# Redesigning a nanobody against a Shewanella DUF4406 protein

The target is a DUF4406 domain-containing protein from Shewanella. The site consists mainly of a helix face, the strand after it and an adjoining loop.

Target sequence: MITTYIAGPISGNVEANKQAFFKAAEQLAETGRVVLHSAGLPFGLTEPQYMDICYAMIRACNEIVMLPGWRRSAGATAEYYYAKKIGIKIVFVPTGIDIERGMSLVS

Starting nanobody (VHH), numbered sequentially along the chain: QLQLVESGGGLVQAGGSMRLSCAASGSIAGKKMGWHRQAPGKQRELVAAIRGGSTTYDDSVKGRFTISRDNTKNTVYLQMNSLKVEDTAVYYCARRYPSPILTRLYWGQGTQVTVSS

Folding the sequences together gives this model.
Amino acid sequence: MITTYIAGPISGNVEANKQAFFKAAEQLAETGRVVLHSAGLPFGLTEPQYMDICYAMIRACNEIVMLPGWRRSAGATAEYYYAKKIGIKIVFVPTGIDIERGMSLVS
Amino acid sequence: QLQLVESGGGLVQAGGSMRLSCAASGSIAGKKMGWHRQAPGKQRELVAAIRGGSTTYDDSVKGRFTISRDNTKNTVYLQMNSLKVEDTAVYYCARRYPSPILTRLYWGQGTQVTVSS
């Protein structure tokens, strides 16, 4: 069973960024993955609370997918290095490529 | 626990028609439901999906297949017309798990569709 955490930017254009998470999650789930991400978490938590929850999600997964623009997000960058340190498989999605196609090209 | 049970598969000649059914043990109202298929030696692929009044189809089946649902019977249908040998596969019913932070699909056992020339 592949369990996948999706990392990427949320701040800035919040609605467009959240839709990128939801779209990626649907496409990954169609391949048989169980997908976790933070875009659906409730509003109003502190940054430490969000990071604690997200790190716990990453530990529950065996794969992390980095959405385009993740380098511009402090949260996604922290999640990348956390996943790298604990040995989670890391996959990068190029800008402008559908996630299923991108997974095939980079895997 | 949600269960999905497919039926209606079998052998059909090319050019023929077949209707698949998927009975769910719980409500399907408002849920994203879909049909996928897996041909021998190939990856499972989306065929059609339905959520509310919105439907989507793989390009290879547009105009030939129709997904529909009956919320009172908790049943999803796939009407398959103008069948081709290439449509031969195991067909799976799927339902999306409804969560804002967890996304997965639940699958039925599959039903075999064989199209002979």

The target's helix presents small A25 and A29 beside acidic E26 and E30. Its strand runs through V34, V35 and L36, and its loop includes H37, G40 and L41. The binder meets this surface mostly through its CDR3 loop.

All structures and binding effects here are computed predictions, not laboratory measurements. Each trial alters the current lead, meaning the best design so far.

## Trial 1

Q: Binder L102 rests against target V34 and L36. If L102F were made, would binding suffer?

A: Yes, predicted binding suffers, and the starting design stays. The variant cannot be placed reliably on the target, so it is only an inference that the ring is too bulky beside the strand.

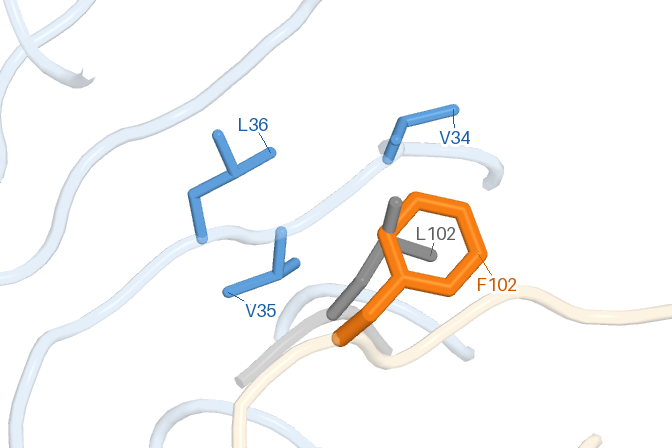
L102F is shown with the old side chain in gray, the new in orange, and target V34, V35 and L36 in blue. Here and below, any dashes link polar atoms that lie close in one sampled model; the discussion ignores those that don't recur across predictions.

## Trial 2

Q: Binder T103 touches target A25, E26 and A29, and its backbone hydrogen-bonds to that of V35. Which direction does affinity move with T103S?

A: Downward, in the prediction, so threonine stays. No dependable binding geometry emerges. Serine keeps the hydroxyl but lacks the methyl group, which may be what fits against the helix alanines.

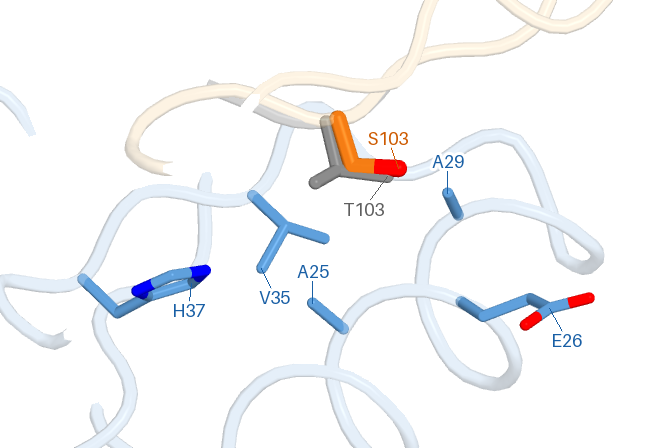
T103S is shown with target A25, E26, A29, V35 and H37.

## Trial 3

Q: Binder L102 lies on target V34 and L36, while T103 meets the helix and V35. Does L102F+T103F retain less affinity than the current lead?

A: Yes, it is predicted to retain less, and is dropped. Its placement is uncertain. Two adjacent rings may crowd the interface, but L102F already hurts alone, so the role of F103 is unclear.

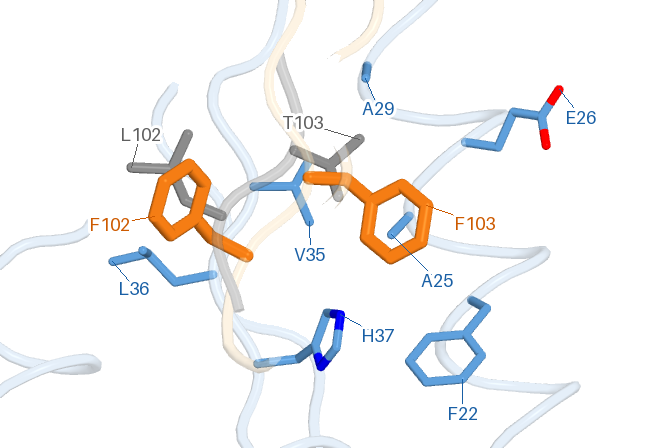
L102F+T103F appears with target residues including F22, A25, A29, V35 and L36.

## Trial 4

Q: Binder K31, in CDR1, has no stable target contact, while R96, in CDR3, lies against target E26 and forms a salt bridge with it. How does K31Y+R96Y compare with the current lead?

A: It is predicted to outperform it and becomes the current lead. Y31 makes no lasting contact either. Y96 lies across target E26 and E30 and hydrogen-bonds to E30, and binder P100 gains a backbone hydrogen bond with target G40. A tyrosine engaging both glutamates is a plausible cause, though neither change is tested alone.

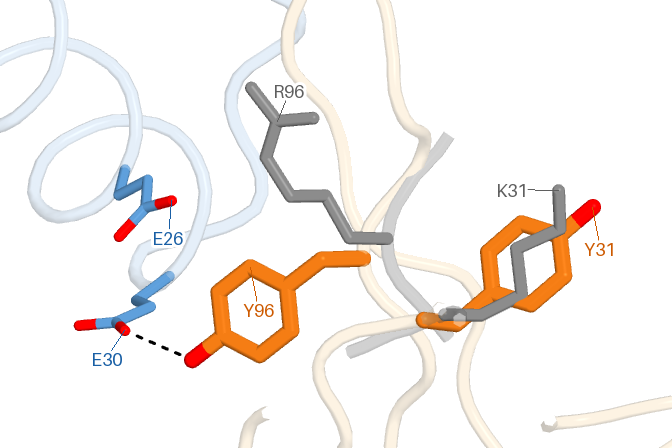
K31Y+R96Y is shown with target E26 and E30.

## Trial 5

Q: Binder I101 touches target G40, L41 and M57 and shares a backbone hydrogen bond with H37. Binder R104 leans on target V34. Is I101W+R104V an upgrade?

A: No, it is a large predicted downgrade and is discarded. No trustworthy arrangement of the complex emerges. Tryptophan may be too big for the target loop, or valine a poor substitute for the long, charged arginine.

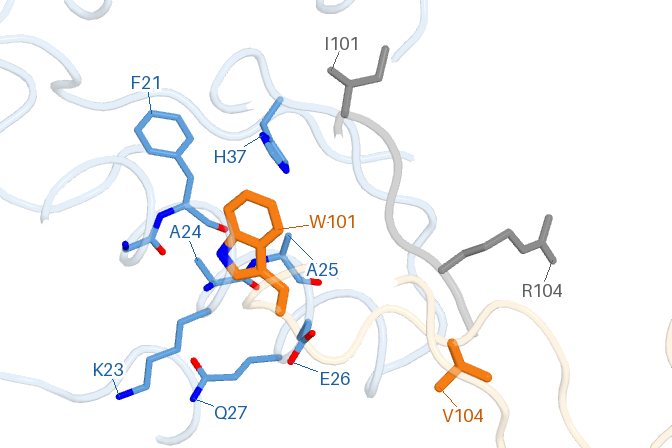
I101W+R104V is overlaid on the earlier design's pose, with target residues including F21, A25, E26 and H37.

## Trial 6

Q: Binder K32, in CDR1, forms a salt bridge with target E26, and binder Y96 engages E26 and E30. Any binding penalty from K32H+Y96H?

A: Yes, a heavy predicted penalty, so neither change is kept. The new contacts are uncertain. Histidine is shorter than either residue and mostly uncharged at neutral pH, so it may serve the glutamates poorly.

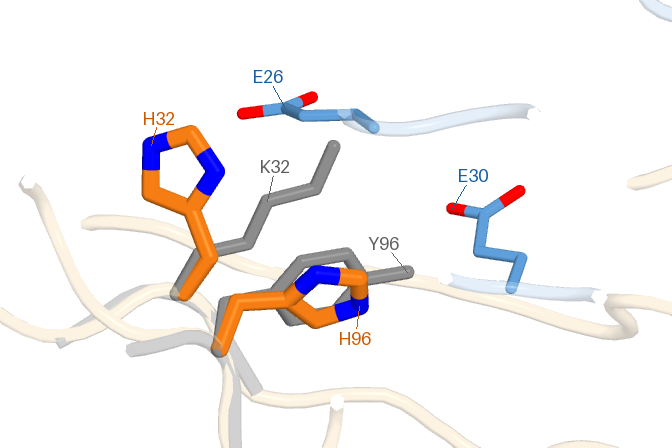
K32H+Y96H is laid onto the earlier design's pose beside target E26 and E30.

## Trial 7

Q: Binder T103 now sits against target A25 and E26, keeping its backbone bond to V35. If T103N were made, would binding suffer?

A: Yes, modelled binding suffers badly, and threonine stays. The variant has no reliable placement. Asparagine's polar amide probably suits this alanine-lined patch less well than a branched side chain bearing a methyl group.

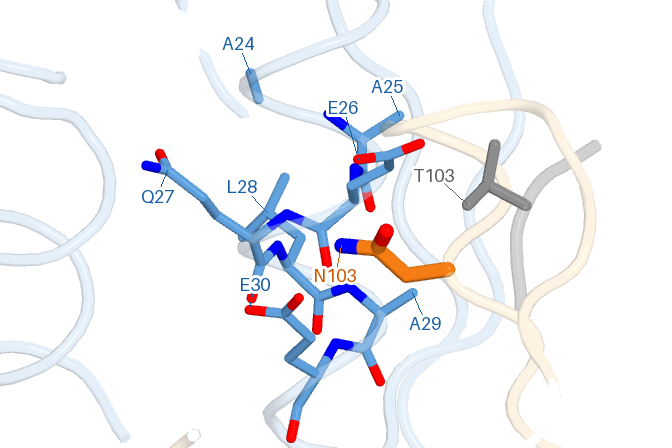
T103N is superimposed on the earlier design's pose, with target A24 through E30.

## Trial 8

Q: Binder Y96 spans target E26 and E30, while binder I101 meets H37, G40, L41 and M57. Which way does affinity move with Y96N+I101Q?

A: Sharply downward, by prediction, so the current lead stands. The complex is too uncertain to read. Both changes swap packing surface for polar amides, and either could be responsible.

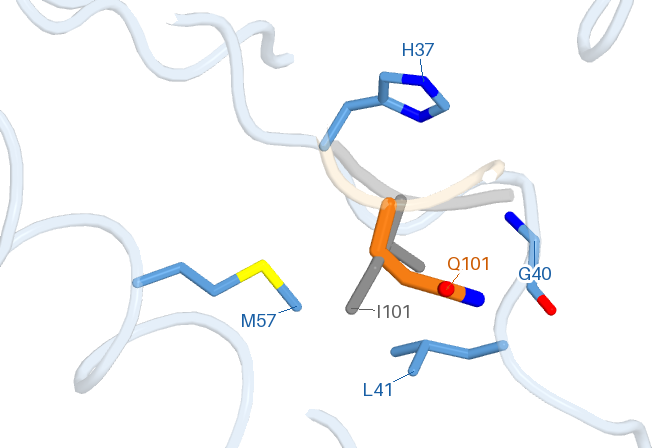
I101Q is shown with target H37, G40, L41 and M57.

## Trial 9

Q: In the current lead, R51 of CDR2 forms a salt bridge with target E26. Does the R51L variant retain less affinity?

A: No, its predicted affinity is about the same, and the current lead stays. L51 has no persistent target contact. The bridge appears dispensable, perhaps because binder K32 and Y96 already engage E26.

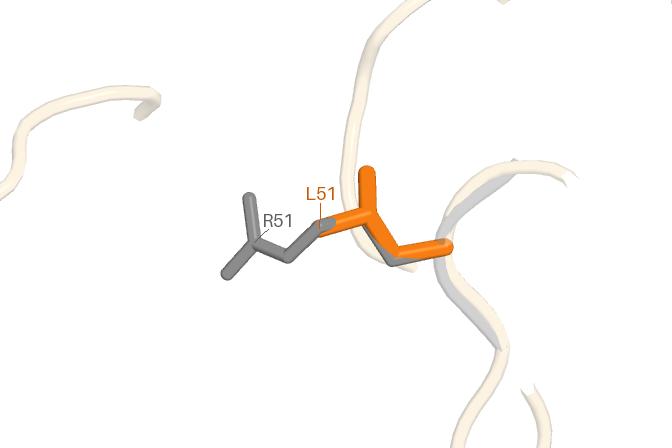
R51L is shown with the old binder laid onto the new pose and no target residue near enough to draw.

## Trial 10

Q: R51Q replaces the binder arginine that pairs with target E26 by a neutral amide. How does this variant compare with the current lead?

A: It matches it closely in predicted affinity and is not adopted. Q51 does not hold on to the target. With leucine and glutamine faring alike, polarity here seems to matter little.

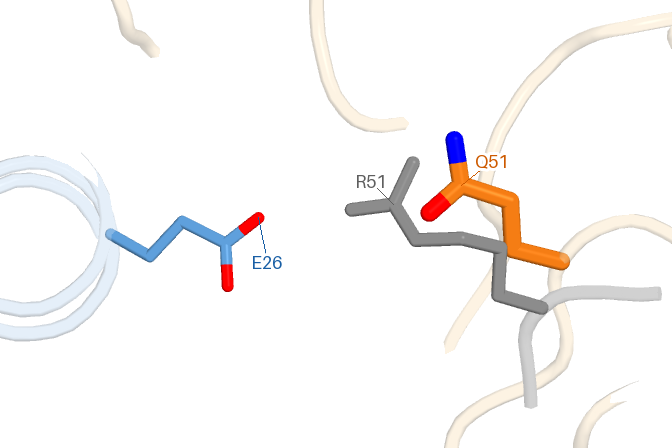
R51Q is shown with target E26.

## Trial 11

Q: R51K keeps the positive charge that binder R51 offers target E26, on a shorter side chain. Is it an upgrade?

A: No, more of a predicted sidegrade, so arginine stays. K51 does not maintain the salt bridge, again suggesting that this pairing adds little.

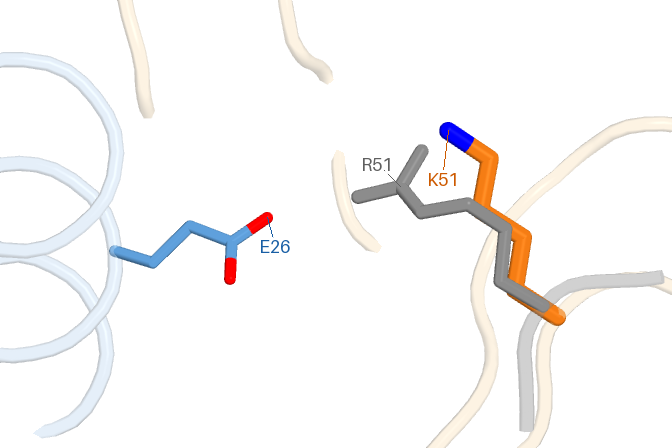
R51K is shown with target E26.

## Trial 12

Q: Binder R51 pairs with target E26, and binder R104 rests on target V34. Any binding penalty from R51E+R104K?

A: None is predicted, and no bonus either, so the current lead stands. E51 has no stable target contact, while K104 still rests on V34. Binder K32 loses its salt bridge with E26, Y96 leaves E30 and hydrogen-bonds to E26, and binder framework residue H36 gains a hydrogen bond to E30. These new partners for the glutamates may offset the lost ones.

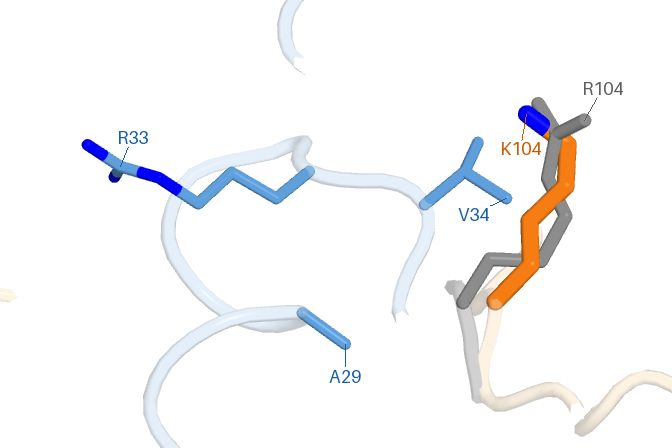
R104K is shown with target A29, R33 and V34.

## Trial 13

Q: Binder P100 and I101 form backbone hydrogen bonds with target G40 and H37 respectively, and between them touch G40, L41 and M57. If P100Q+I101S were made, would binding suffer?

A: Yes, computed binding suffers greatly, and both changes are dropped. No convincing bound position is found. Losing proline may loosen CDR3, and serine offers little nonpolar surface, but their effects cannot be separated.

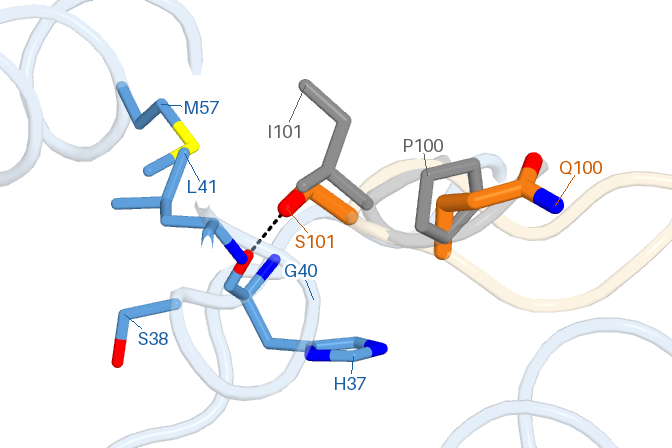
P100Q+I101S appears with target H37, S38, G40, L41 and M57.

## Trial 14

Q: Binder R104 lies against target V34. Which direction does affinity move with R104I?

A: Steeply downward in the prediction, so arginine stays. There are no reliable contacts to explain why. Since lysine is tolerated in trial 12, this position may need length, flexibility or positive charge more than hydrophobicity.

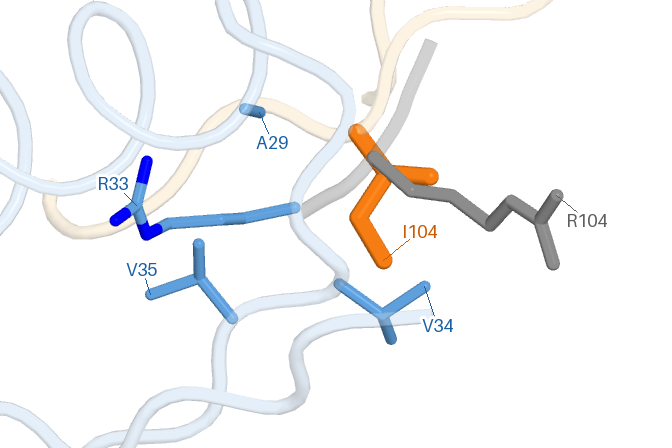
R104I is overlaid on the earlier design's pose with target A29, R33, V34 and V35.

## Trial 15

Q: Binder T103 contacts target A25, E26 and the V35 backbone. Does T103W retain less affinity than the current lead?

A: Yes, it is expected to retain far less, and is set aside. Its binding geometry is unresolved. The indole ring is probably too large for the space between helix and strand.

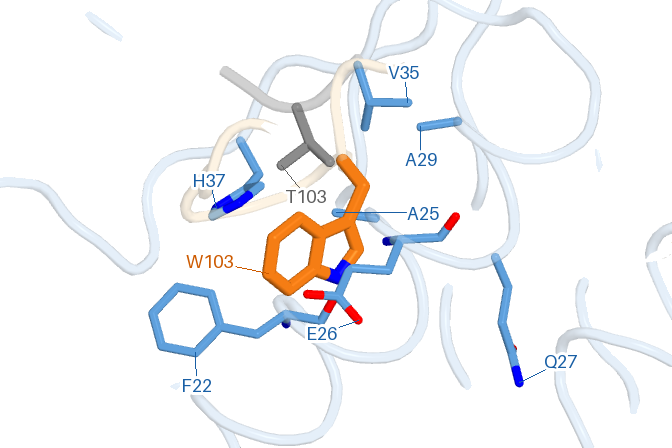
T103W is laid onto the earlier design's pose, with target residues including F22, A25, E26, A29 and V35.

## Trial 16

Q: L102G removes the binder side chain that rests on target V34 and L36. How does this variant compare with the current lead?

A: It outperforms it in predicted affinity and becomes the current lead. G102 only grazes target V35, L36 and H37, so contacts do not explain the gain. Glycine may let the neighbouring backbone settle against the strand more easily, which would also fit the loss with bulkier phenylalanine.

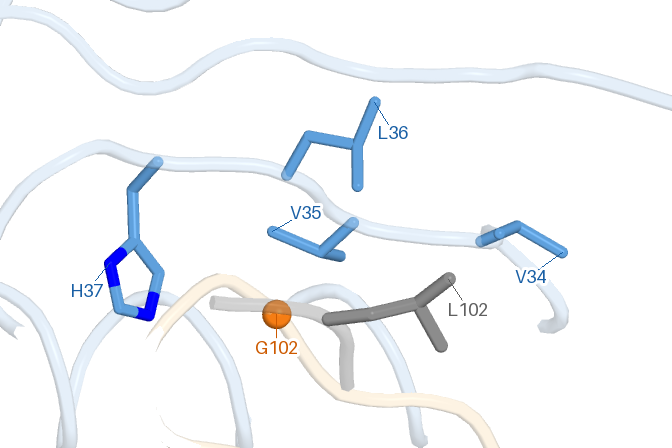
L102G is shown with target V34, V35, L36 and H37.

## Trial 17

Q: Next to G102, binder T103 touches target A25 and A29 and keeps its backbone bond to V35. Is T103I an upgrade?

A: Yes, a predicted upgrade, and it becomes the current lead. I103 preserves the backbone bond and nestles against target A25, E26, A29 and V35. Isoleucine branches at the beta carbon as threonine does, but is wholly nonpolar. It probably fills a patch for which serine is too small, asparagine too polar and aromatic rings too large.

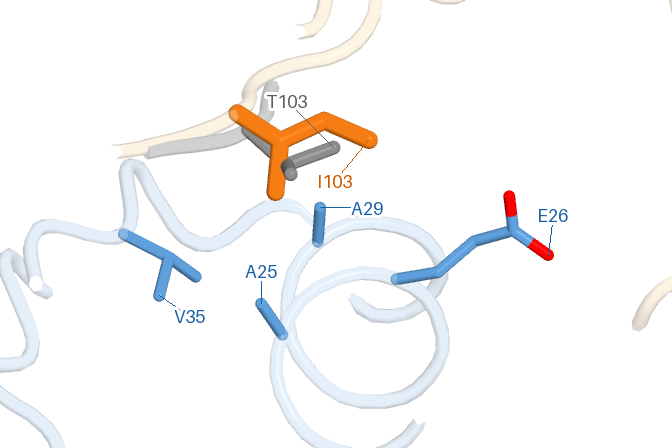
T103I is shown with target A25, E26, A29 and V35.

## Trial 18

Q: Binder K32 lies against target E26 and forms a salt bridge with it. Any binding penalty from K32M?

A: Yes, a severe predicted penalty, so lysine stays. The variant cannot be positioned with confidence. Methionine has similar length but no charge, suggesting that positive charge matters near the acidic helix. The exact bridge may matter less, since trial 12 keeps the lysine and loses the bridge without a net cost.

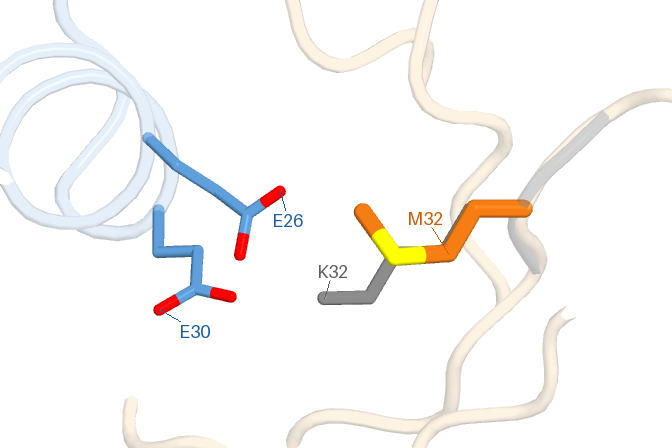
K32M is superimposed on the earlier design's pose with target E26 and E30.

## Trial 19

Q: Binder Y96 lies across target E26 and E30 and hydrogen-bonds to E30. If Y96F were made, would binding suffer?

A: Yes, predicted binding suffers greatly, and tyrosine stays. F96 still touches both glutamates but makes no hydrogen bond. Only the hydroxyl is removed, which suggests that a ring beside these carboxylates needs a donor able to reach one.

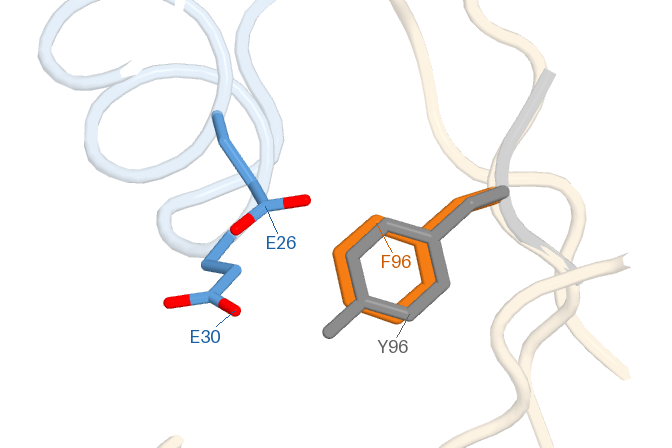
Y96F is shown with target E26 and E30.

## What this target wants from a binder

The best design is the one from trial 17, carrying K31Y+R96Y+L102G+T103I. It is predicted to bind far better than the start, and its interface is modelled with confidence.

Final sequence: QLQLVESGGGLVQAGGSMRLSCAASGSIAGYKMGWHRQAPGKQRELVAAIRGGSTTYDDSVKGRFTISRDNTKNTVYLQMNSLKVEDTAVYYCARYYPSPIGIRLYWGQGTQVTVSS

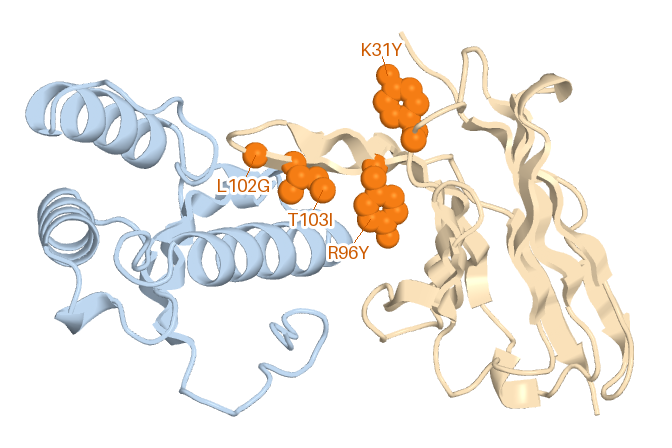
The whole final complex is shown with the target in pale blue, the binder in pale orange and the side chains that differ from the start as orange spheres.

The predictions favor a CDR3 that runs along the target's strand and loop, with backbone hydrogen bonds from binder P100, I101 and I103 to target G40, H37 and V35 respectively. Glycine does best of the residues tried at binder position 102. Position 103 favors a medium-sized, branched, nonpolar side chain, although isoleucine is tested only beside G102. Proline at 100 and isoleucine at 101 look worth keeping, on the evidence of paired changes only. Position 104 favors long, positive arginine or lysine against target V34.

At the target's acidic E26 and E30, the predictions favor lysine at binder position 32 and tyrosine, with its hydroxyl, at 96. Binder H36 and L105 also touch this helix but are never varied, and Y31 has no demonstrated role. Binder position 51 tolerates every replacement tried, despite its salt bridge.

The predictions argue against an aromatic ring at 102, small polar or very large residues at 103, and short, branched nonpolar residues at 104. They also argue against removing the charge at 32 or the hydroxyl at 96.